# Interface substitutions in a minibinder against a phage tail protein

The site on this phage tail protein posed a problem of mixed chemistry. Its β-strands interspersed nonpolar side chains with polar and charged ones, and the adjoining loops were rich in aspartate. A binder had to cover this surface while compensating for the water displaced from its polar groups.

Target sequence: MDIDQIIKTAVEPIVPVCVIDVYGGDATDFCVYTYTETPEDFGDDEPRAIRYTVRLHWCFPWKPGVTASPEVKAKKKQLKHALHAAGLTYPTVSSAGDDQWAELVFEAEYIDGDV

Starting sequence of the 94-residue minibinder: QREDLVRRFLQLMDEVKDQIERLLREYPDPEFYERVRKFMEFMRSAREAADDPDFDDDEIYRRYMRFRFRARLFMRTLREKLAELDERRRAAHQ

The predicted pose of the binder on its target:
Amino acid sequence: MDIDQIIKTAVEPIVPVCVIDVYGGDATDFCVYTYTETPEDFGDDEPRAIRYTVRLHWCFPWKPGVTASPEVKAKKKQLKHALHAAGLTYPTVSSAGDDQWAELVFEAEYIDGDV
Amino acid sequence: QREDLVRRFLQLMDEVKDQIERLLREYPDPEFYERVRKFMEFMRSAREAADDPDFDDDEIYRRYMRFRFRARLFMRTLREKLAELDERRRAAHQ
């Protein structure tokens, strides 16, 4: 399995700009994701699975009350559902933005048993 | 006005660079190097923009704010990875 393709396929229909690690372009509405790999389910001293701990940062322009707006709430729900439908655990979401940029962080795991 | 903005822009870049270099010395992990390399390319492009005479003050301000946010985002994700590596190191030394 290709975790990058899984994440991008889930996210790009909702937020088209979706990149790993760092985004240096001009879009004002974008996602940046990172993940770590943890080998698991050892049999015969070899792992039979890899757990990916994924963090997706959805960044968009800030204005008063923006994170409570219907548009943001709907997109947040779409992102949670898309990640879960792609096989990740149902994401937890936290806010990490400031008064210039809004940011919601989606955290979820993906277990790849096809190692 | 412009001179003060450019000075703040360059100062922020230097501060971020210093923080990154400190973290790389503490954790010389190849995955950290690759993430930092991508960010340093972004920062080099931002530094070139700060010196560009074709950009007016509003454009430089927009690029300064963009860099500030992107740098904060990057530094937070890098620190999260560092915290995870620290946890693994402590567990391995038990």
């Amino acid at each position: 399995m290709d975790i990058d393709q899984i994440i991008k396929t889930a996210v790009e229909p909702i937020v088209p700009v979706c990149v790993i690690d760092v985004y240096g372009g001009d879009a004002t509405d974008f996602c940046v994701y990172t993940y770590t790999e943890t080998p698991e389910d050892f049999g015969d001293d070899e792992p039979r699975a890899i757990r990916y701990t994924v963090r997706l940062h959805w960044c968009f322009p800030w204005k008063p009350g923006v994170t409570a707006s219907p548009e943001v709430k709907a997109k947040k729900k779409q992102l949670k559902h898309a990640l879960h439908a792609a096989g990740l655990t149902y994401p937890t979401v936290s806010s990490a933005g400031d008064d210039q940029w809004a940011e919601l962080v989606f955290e979820a795991e993906y277990i790849d048993g096809d190692v | 006005q412009r001179e003060d903005l450019v000075r703040r822009f360059l100062q922020l870049m230097d501060e971020v660079k210093d923080q990154i270099e400190r973290l790389l010395r503490e954790y010389p992990d190849p995955e950290f190097y690759e993430r930092v390399r991508k960010f340093m390319e972004f920062m080099r492009s931002a530094r070139e923009a700060a010196d560009d005479p074709d950009f007016d003050d509003d454009e430089i301000y927009r690029r300064y704010m963009r860099f500030r946010f992107r740098a904060r985002l990057f530094m937070r994700t890098l620190r999260e990875k560092l915290a995870e590596l620290d946890e693994r190191r402590r567990a391995a030394h038990q």

All structures and binding effects were evaluated in silico, and none was measured. Each step modified the best design so far, called the parent sequence. Substitutions were always in the binder, and target residues are identified as such.

## Step 1: F69→L/R70→K/E80→A

Checked in silico, F69→L/R70→K/E80→A looked like a downgrade. On helix 3, F69 had rested against target F30, C59 and W101, R70 had hydrogen-bonded to the backbone of target Y23, G25 and A27, and E80 had paired with target R55. The variant could not be placed reliably, leaving the cost of each substitution unresolved.

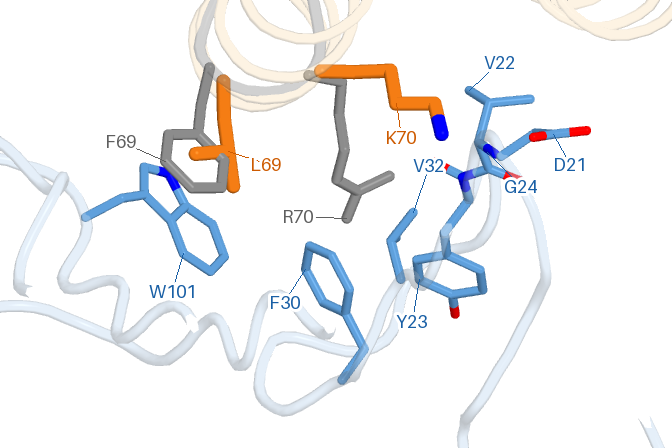
R70→K and F69→L overlaid on the parent pose near target Y23, F30 and W101, with old side chains gray, new ones orange and target residues blue. Throughout, dashed lines are the polar contacts of just the one model drawn; a bond that most other predictions lack is treated as absent in the text.

## Step 2: L73→D

According to the prediction, the L73→D variant bound worse than the parent sequence. L73, on helix 3, had covered target strand residues V32 and H57. No dependable pose emerged for the variant, but burying a carboxylate on this patch would probably carry a desolvation cost.

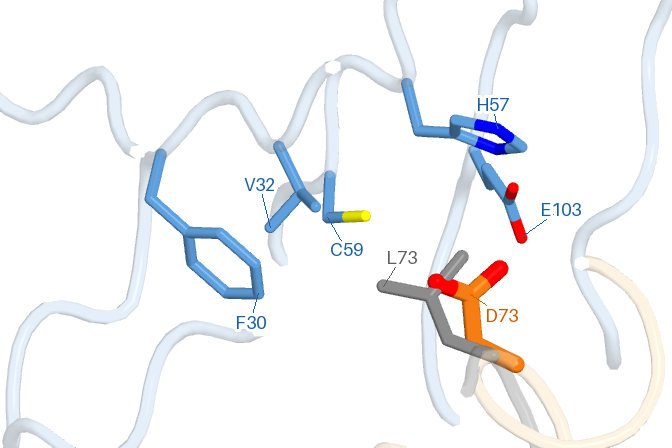
L73→D overlaid on the parent pose beside target V32, H57 and E103.

## Step 3: F69→L

The F69→L form was predicted to grip the target less tightly. Its binding geometry was uncertain. In this background, the smaller leucine may have left unfilled some of the space that the ring had occupied against target F30, C59 and W101.

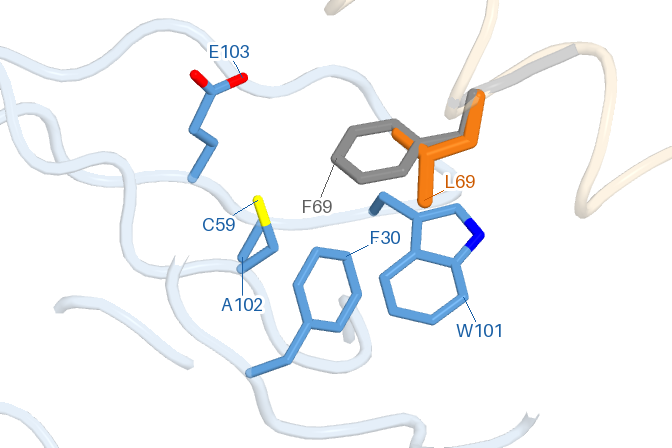
F69→L overlaid on the parent pose among target F30, C59 and W101.

## Step 4: R76→W

In silico, R76→W appeared to weaken binding. R76, on helix 3, had formed a salt bridge with target E103. Tryptophan could not supply that charge, and its rigid ring may also have fitted poorly, although the modelled complex was too uncertain to tell.

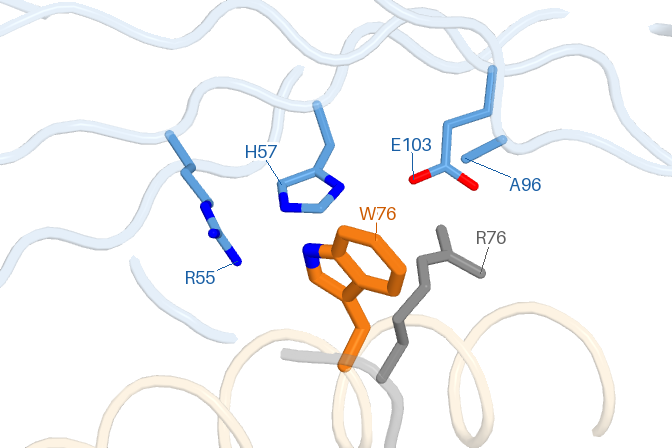
R76→W near target R55, H57 and E103.

## Step 5: R70→L/R72→L/R76→N

The prediction had R70→L/R72→L/R76→N binding worse than the parent sequence. These helix 3 arginines had engaged the target's loop backbone, D98 and E103, respectively. The variant lacked a well-defined pose, plausibly because so much positive charge was removed opposite an acidic surface.

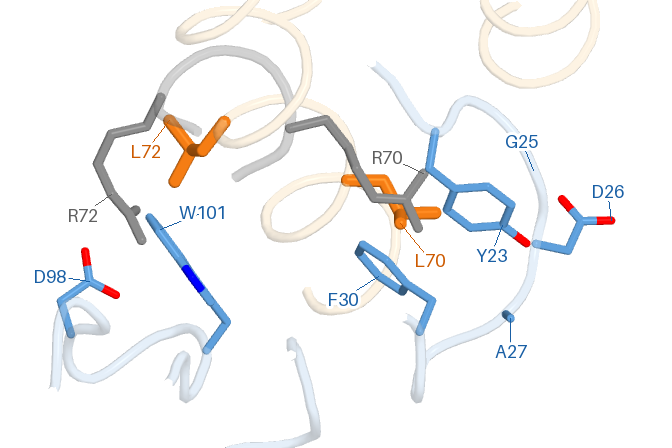
R70→L and R72→L near target Y23, F30 and D98.

## Step 6: K38→N/T77→E/K81→Y

The K38→N/T77→E/K81→Y form had a weaker computed grip. K38, on helix 2, had paired with target D21. On helix 3, T77 had touched target T34 and H57, and K81 had touched target T36. New contacts could not be established, but each substitution made the binder more negative, which may have suited the acidic target poorly.

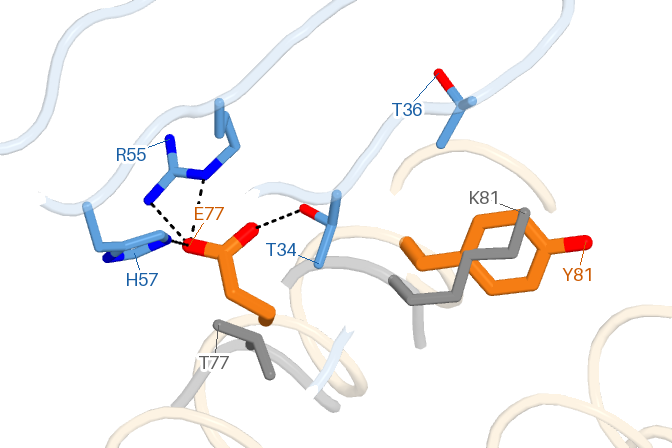
T77→E and K81→Y beside target T34, T36 and H57.

## Step 7: M65→E

Evaluated in silico, M65→E looked like an upgrade, and it entered the parent sequence. This helix 3 position lay against target loop residue Q100 before and after. Elsewhere, F69 traded target F30 for target E103, F74 reached target V22, and R35 stopped packing against target D21. A polar side chain may have suited Q100, but the contacts did not clearly explain the gain.

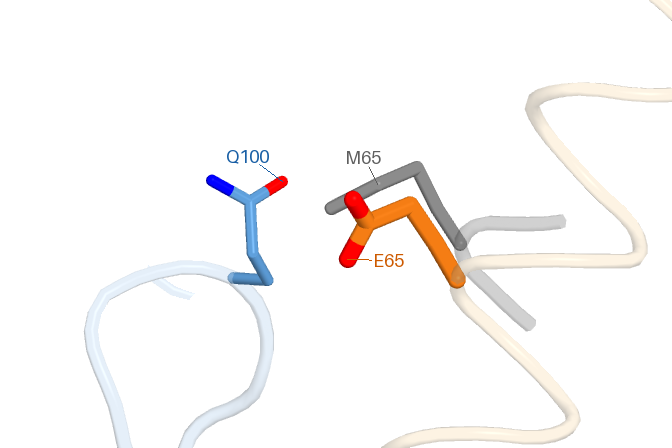
M65→E next to target Q100.

## Step 8: D51→E/R66→M/L73→I

According to the prediction, D51→E/R66→M/L73→I bound far worse than the parent sequence. D51, on helix 2, had made no persistent contact, while L73 had covered target V32 and H57. R66, on helix 3, had paired with target D26 and hydrogen-bonded to the backbone of target G25. Methionine could do neither and may have released that loop, but no reliable pose was available to support this.

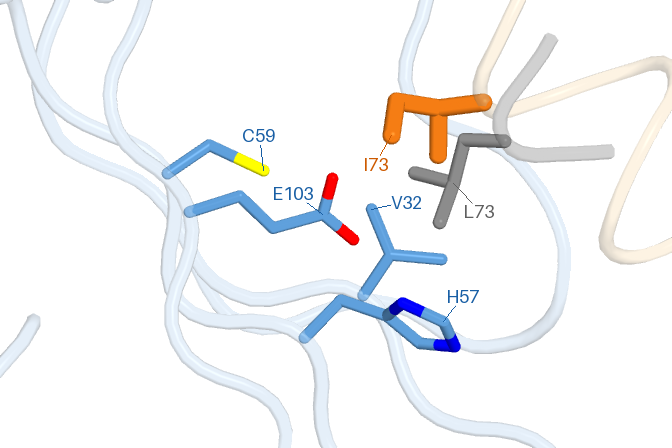
L73→I beside target V32, H57 and E103.

## Step 9: K38→R/E65→Y/T77→N

The K38→R/E65→Y/T77→N form was predicted to grip far more tightly and became the parent sequence. R38 kept the salt bridge to target D21 and lay against target I20, while Y65 maintained contact with target Q100. N77 stayed on target T34 and hydrogen-bonded to target H57, which threonine had only touched. Nearby, F69 reached target G97 and L73 reached target E103. The longer arginine, broad tyrosine ring and new hydrogen bond could each have contributed.

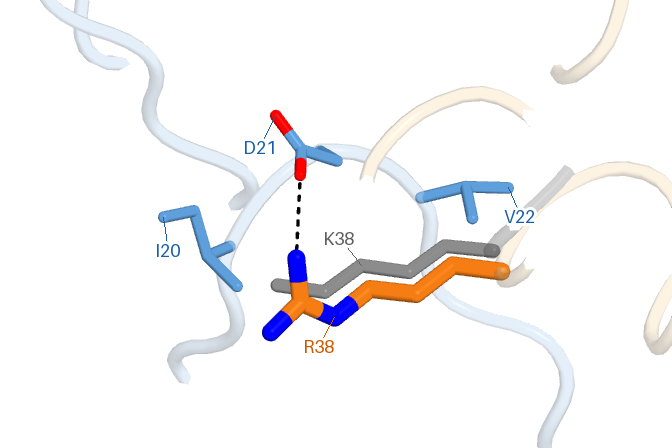
K38→R beside target I20, D21 and V22.

## Step 10: Y61→L/R66→K/F69→W

Checked in silico, Y61→L/R66→K/F69→W looked like a large downgrade. Y61, on helix 3, had only grazed target Q100, and R66 had paired with target D26. F69 had sat among target C59, G97, W101 and E103. The variant's placement was unresolved; tryptophan may have been too bulky, or lysine may have preserved the charge without the necessary geometry.

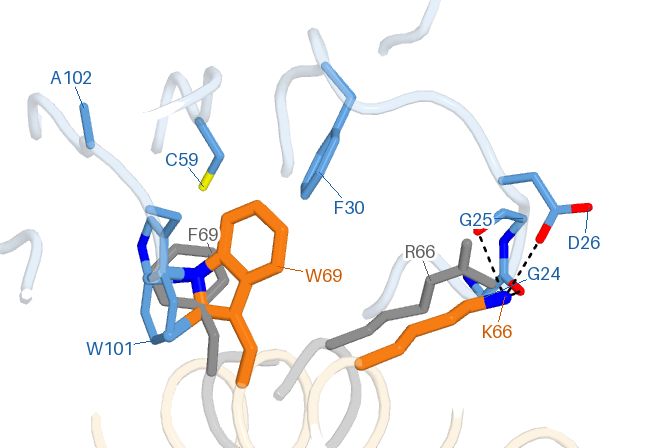
F69→W and R66→K near target D26, C59 and W101.

## Step 11: R35→K/L73→N/F74→M

The R35→K/L73→N/F74→M variant was computed to bind much worse than the parent sequence. R35, on helix 2, had engaged target D21 and the backbone of target Y35, and F74, on helix 3, had also touched that aspartate. L73 had covered target V32, H57 and E103. No trustworthy pose resulted. As in step 2, polarity at position 73 was a plausible liability, though it was not isolated here.

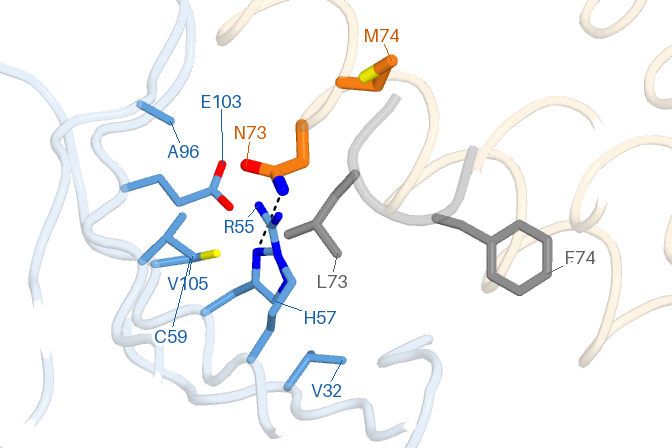
L73→N and F74→M near target V32, H57 and E103.

## Step 12: R35→M/R38→Y/F69→L

The R35→M/R38→Y/F69→L form held the target far less tightly in the prediction. Both arginines had formed salt bridges with target D21, and F69 had lain against target C59 and W101. The new geometry was uncertain, but depriving that aspartate of its charged partners may have compounded the penalty seen in step 3.

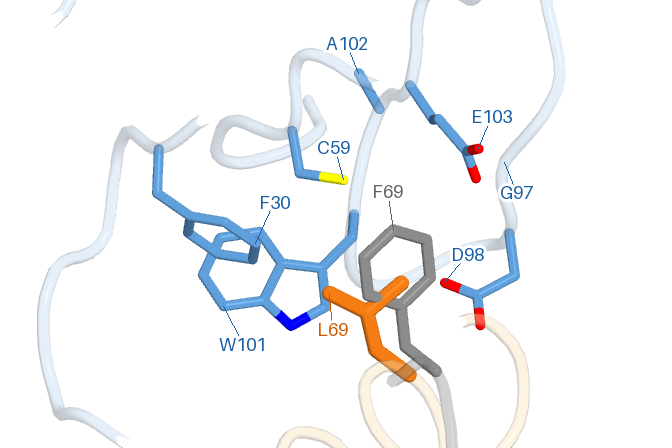
F69→L among target F30, C59, W101 and E103.

## Step 13: Y61→F/R66→Y/F69→I

In silico, Y61→F/R66→Y/F69→I appeared to be a severe downgrade. The variant found no convincing placement. Because Y61 had scarcely met target Q100, likelier causes were the loss of the charge facing target D26 or the fit of a β-branched isoleucine against target C59 and W101.

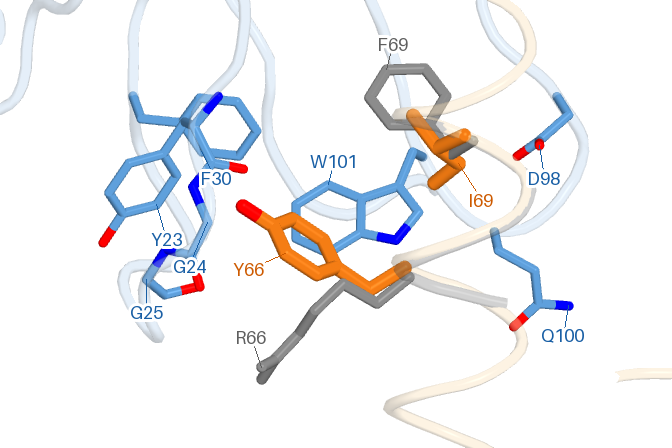
F69→I and R66→Y overlaid on the parent pose near target Y23, F30 and W101.

## Step 14: R68→N/F74→L/E80→Q

According to the prediction, R68→N/F74→L/E80→Q bound far worse than the parent sequence. On helix 3, N68 lost the salt bridge to target D98 and made no lasting contact. L74 touched target V22 instead of D21, and Q80 remained against target R55 without an ion pair. R38 also lost its salt bridge to target D21. New packing by binder F32, R35 and F39 apparently failed to offset these losses.

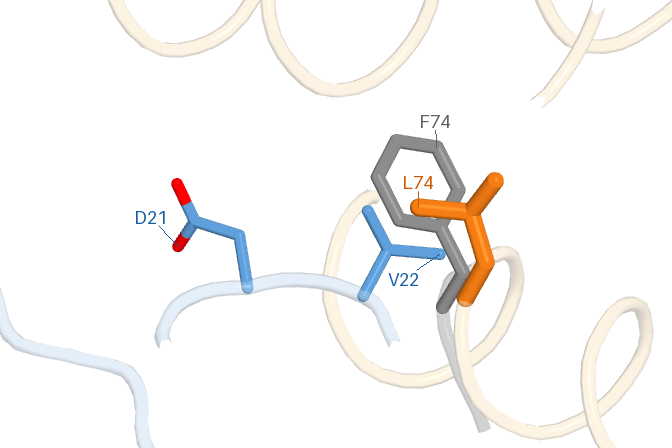
F74→L beside target D21 and V22.

## Step 15: R35→M/R70→Q/L73→I

The R35→M/R70→Q/L73→I form had a tighter predicted grip and was carried forward. M35 still touched target D21 but gave up arginine's polar bonds. Q70 kept the hydrogen bond to the backbone of target Y23, lost that to target G25 and reached target V22. I73 retained target H57 and E103 but left target V32. Meanwhile, binder R62 took over the salt bridge to target D26 from R66. Credit could not be apportioned, but arginine was evidently dispensable at positions 35 and 70 in this combination.

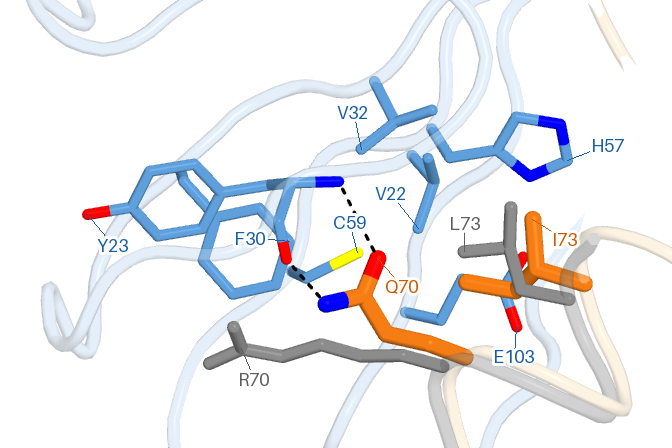
R70→Q and L73→I near target V22, Y23, H57 and E103.

## Step 16: R66→M/F69→L/R88→A

Assessed in silico, R66→M/F69→L/R88→A looked like an upgrade and became the parent sequence. M66 exchanged hydrogen bonds to the loop backbone for packing against target Y23, F30 and W101, while R62 hydrogen-bonded to the backbone of target G25. L69 retained target C59 and W101. Farther along helix 3, A88 gave up a hydrogen bond to the backbone of target E37 and touched target T38.

F69→L had been unfavorable alone, and R66→M had been part of a losing set. Here, methionine may have covered aromatic surface left open by leucine, with R62 already holding the loop.

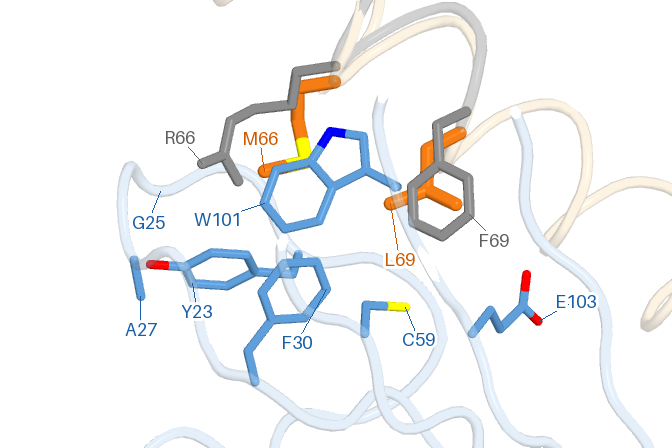
R66→M and F69→L among target Y23, F30, C59 and W101.

## Step 17: E84→V

The E84→V variant was predicted to bind about as well as the parent sequence and was not retained. E84, on helix 3, had hydrogen-bonded to target T36, touched target T53 and paired with target R55. Valine made no consistent contact. A new hydrogen bond from K81 to target T34 may have compensated, or the glutamate's contacts may have contributed little.

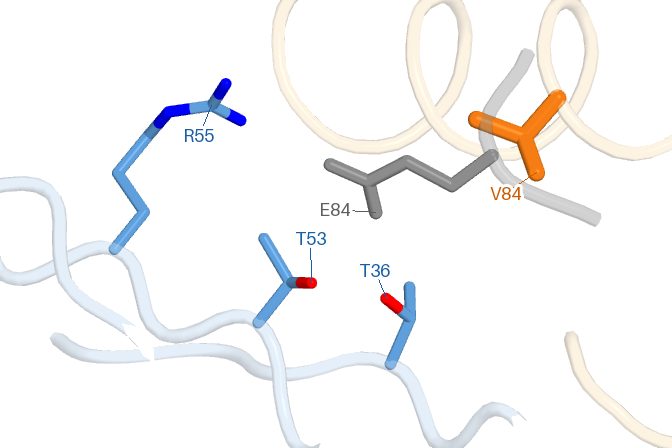
E84→V near target T36, T53 and R55.

## Step 18: R38→A/F39→V/R68→A

The R38→A/F39→V/R68→A form was modelled as gripping far less tightly. R38 had paired with target D21, its helix 2 neighbor F39 had covered target V22, and R68 had paired with target D98 and D99. No reliable complex emerged, probably because shortening these side chains loosened the hold on both acidic loops.

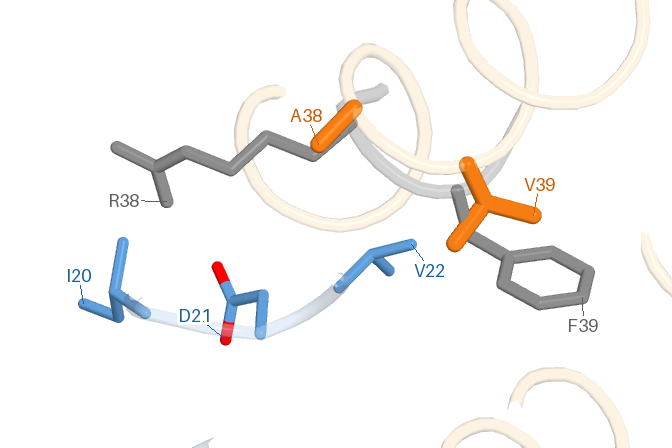
R38→A and F39→V beside target I20, D21 and V22.

## The final design and what the predictions favored

The design from step 16 was best overall, with a confidently modelled interface and far better predicted binding than the start. It carried R35→M/K38→R/M65→Y/R66→M/F69→L/R70→Q/L73→I/T77→N/R88→A.

Final sequence: QREDLVRRFLQLMDEVKDQIERLLREYPDPEFYEMVRRFMEFMRSAREAADDPDFDDDEIYRRYYMFRLQARIFMRNLREKLAELDEARRAAHQ

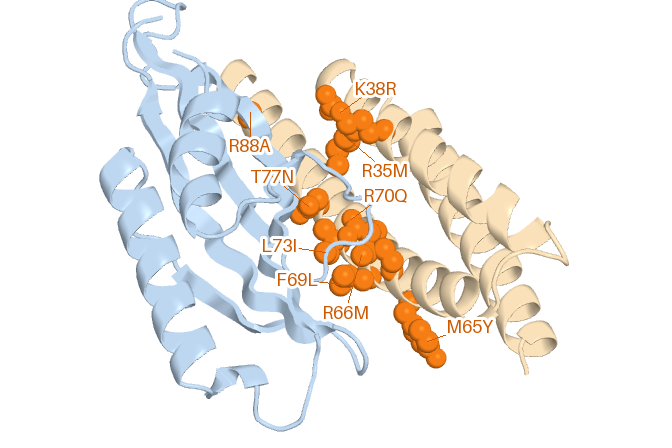
The final complex, with the target pale blue, the binder pale orange and side chains that differ from the start as orange spheres.

The predictions favored a nonpolar center on helix 3. M66 and L69 together covered target Y23, F30, C59 and W101, while leucine or isoleucine at position 73 lay on target H57. Neutral amides suited its borders, with Q70 bonding to the backbone of target Y23 and N77 to target R55 and H57. Aromatic rings extended the contact, F39 and F42 against target V22 and Y65 against target Q100.

Around this center, the favored design presented arginines to target carboxylates: R38 to the target's D21, R68 to its D98 and D99, R72 to its D98 and E103, and R76 to its E107. R62 held the target loop at G25 and D26, whereas E84 appeared replaceable.

The predictions argued against a polar residue at position 73, tryptophan at position 76, removing several salt bridges together, and shrinking F69 without accompanying changes nearby. Since most substitutions were assessed in groups, these preferences applied most firmly to the combinations in which they arose.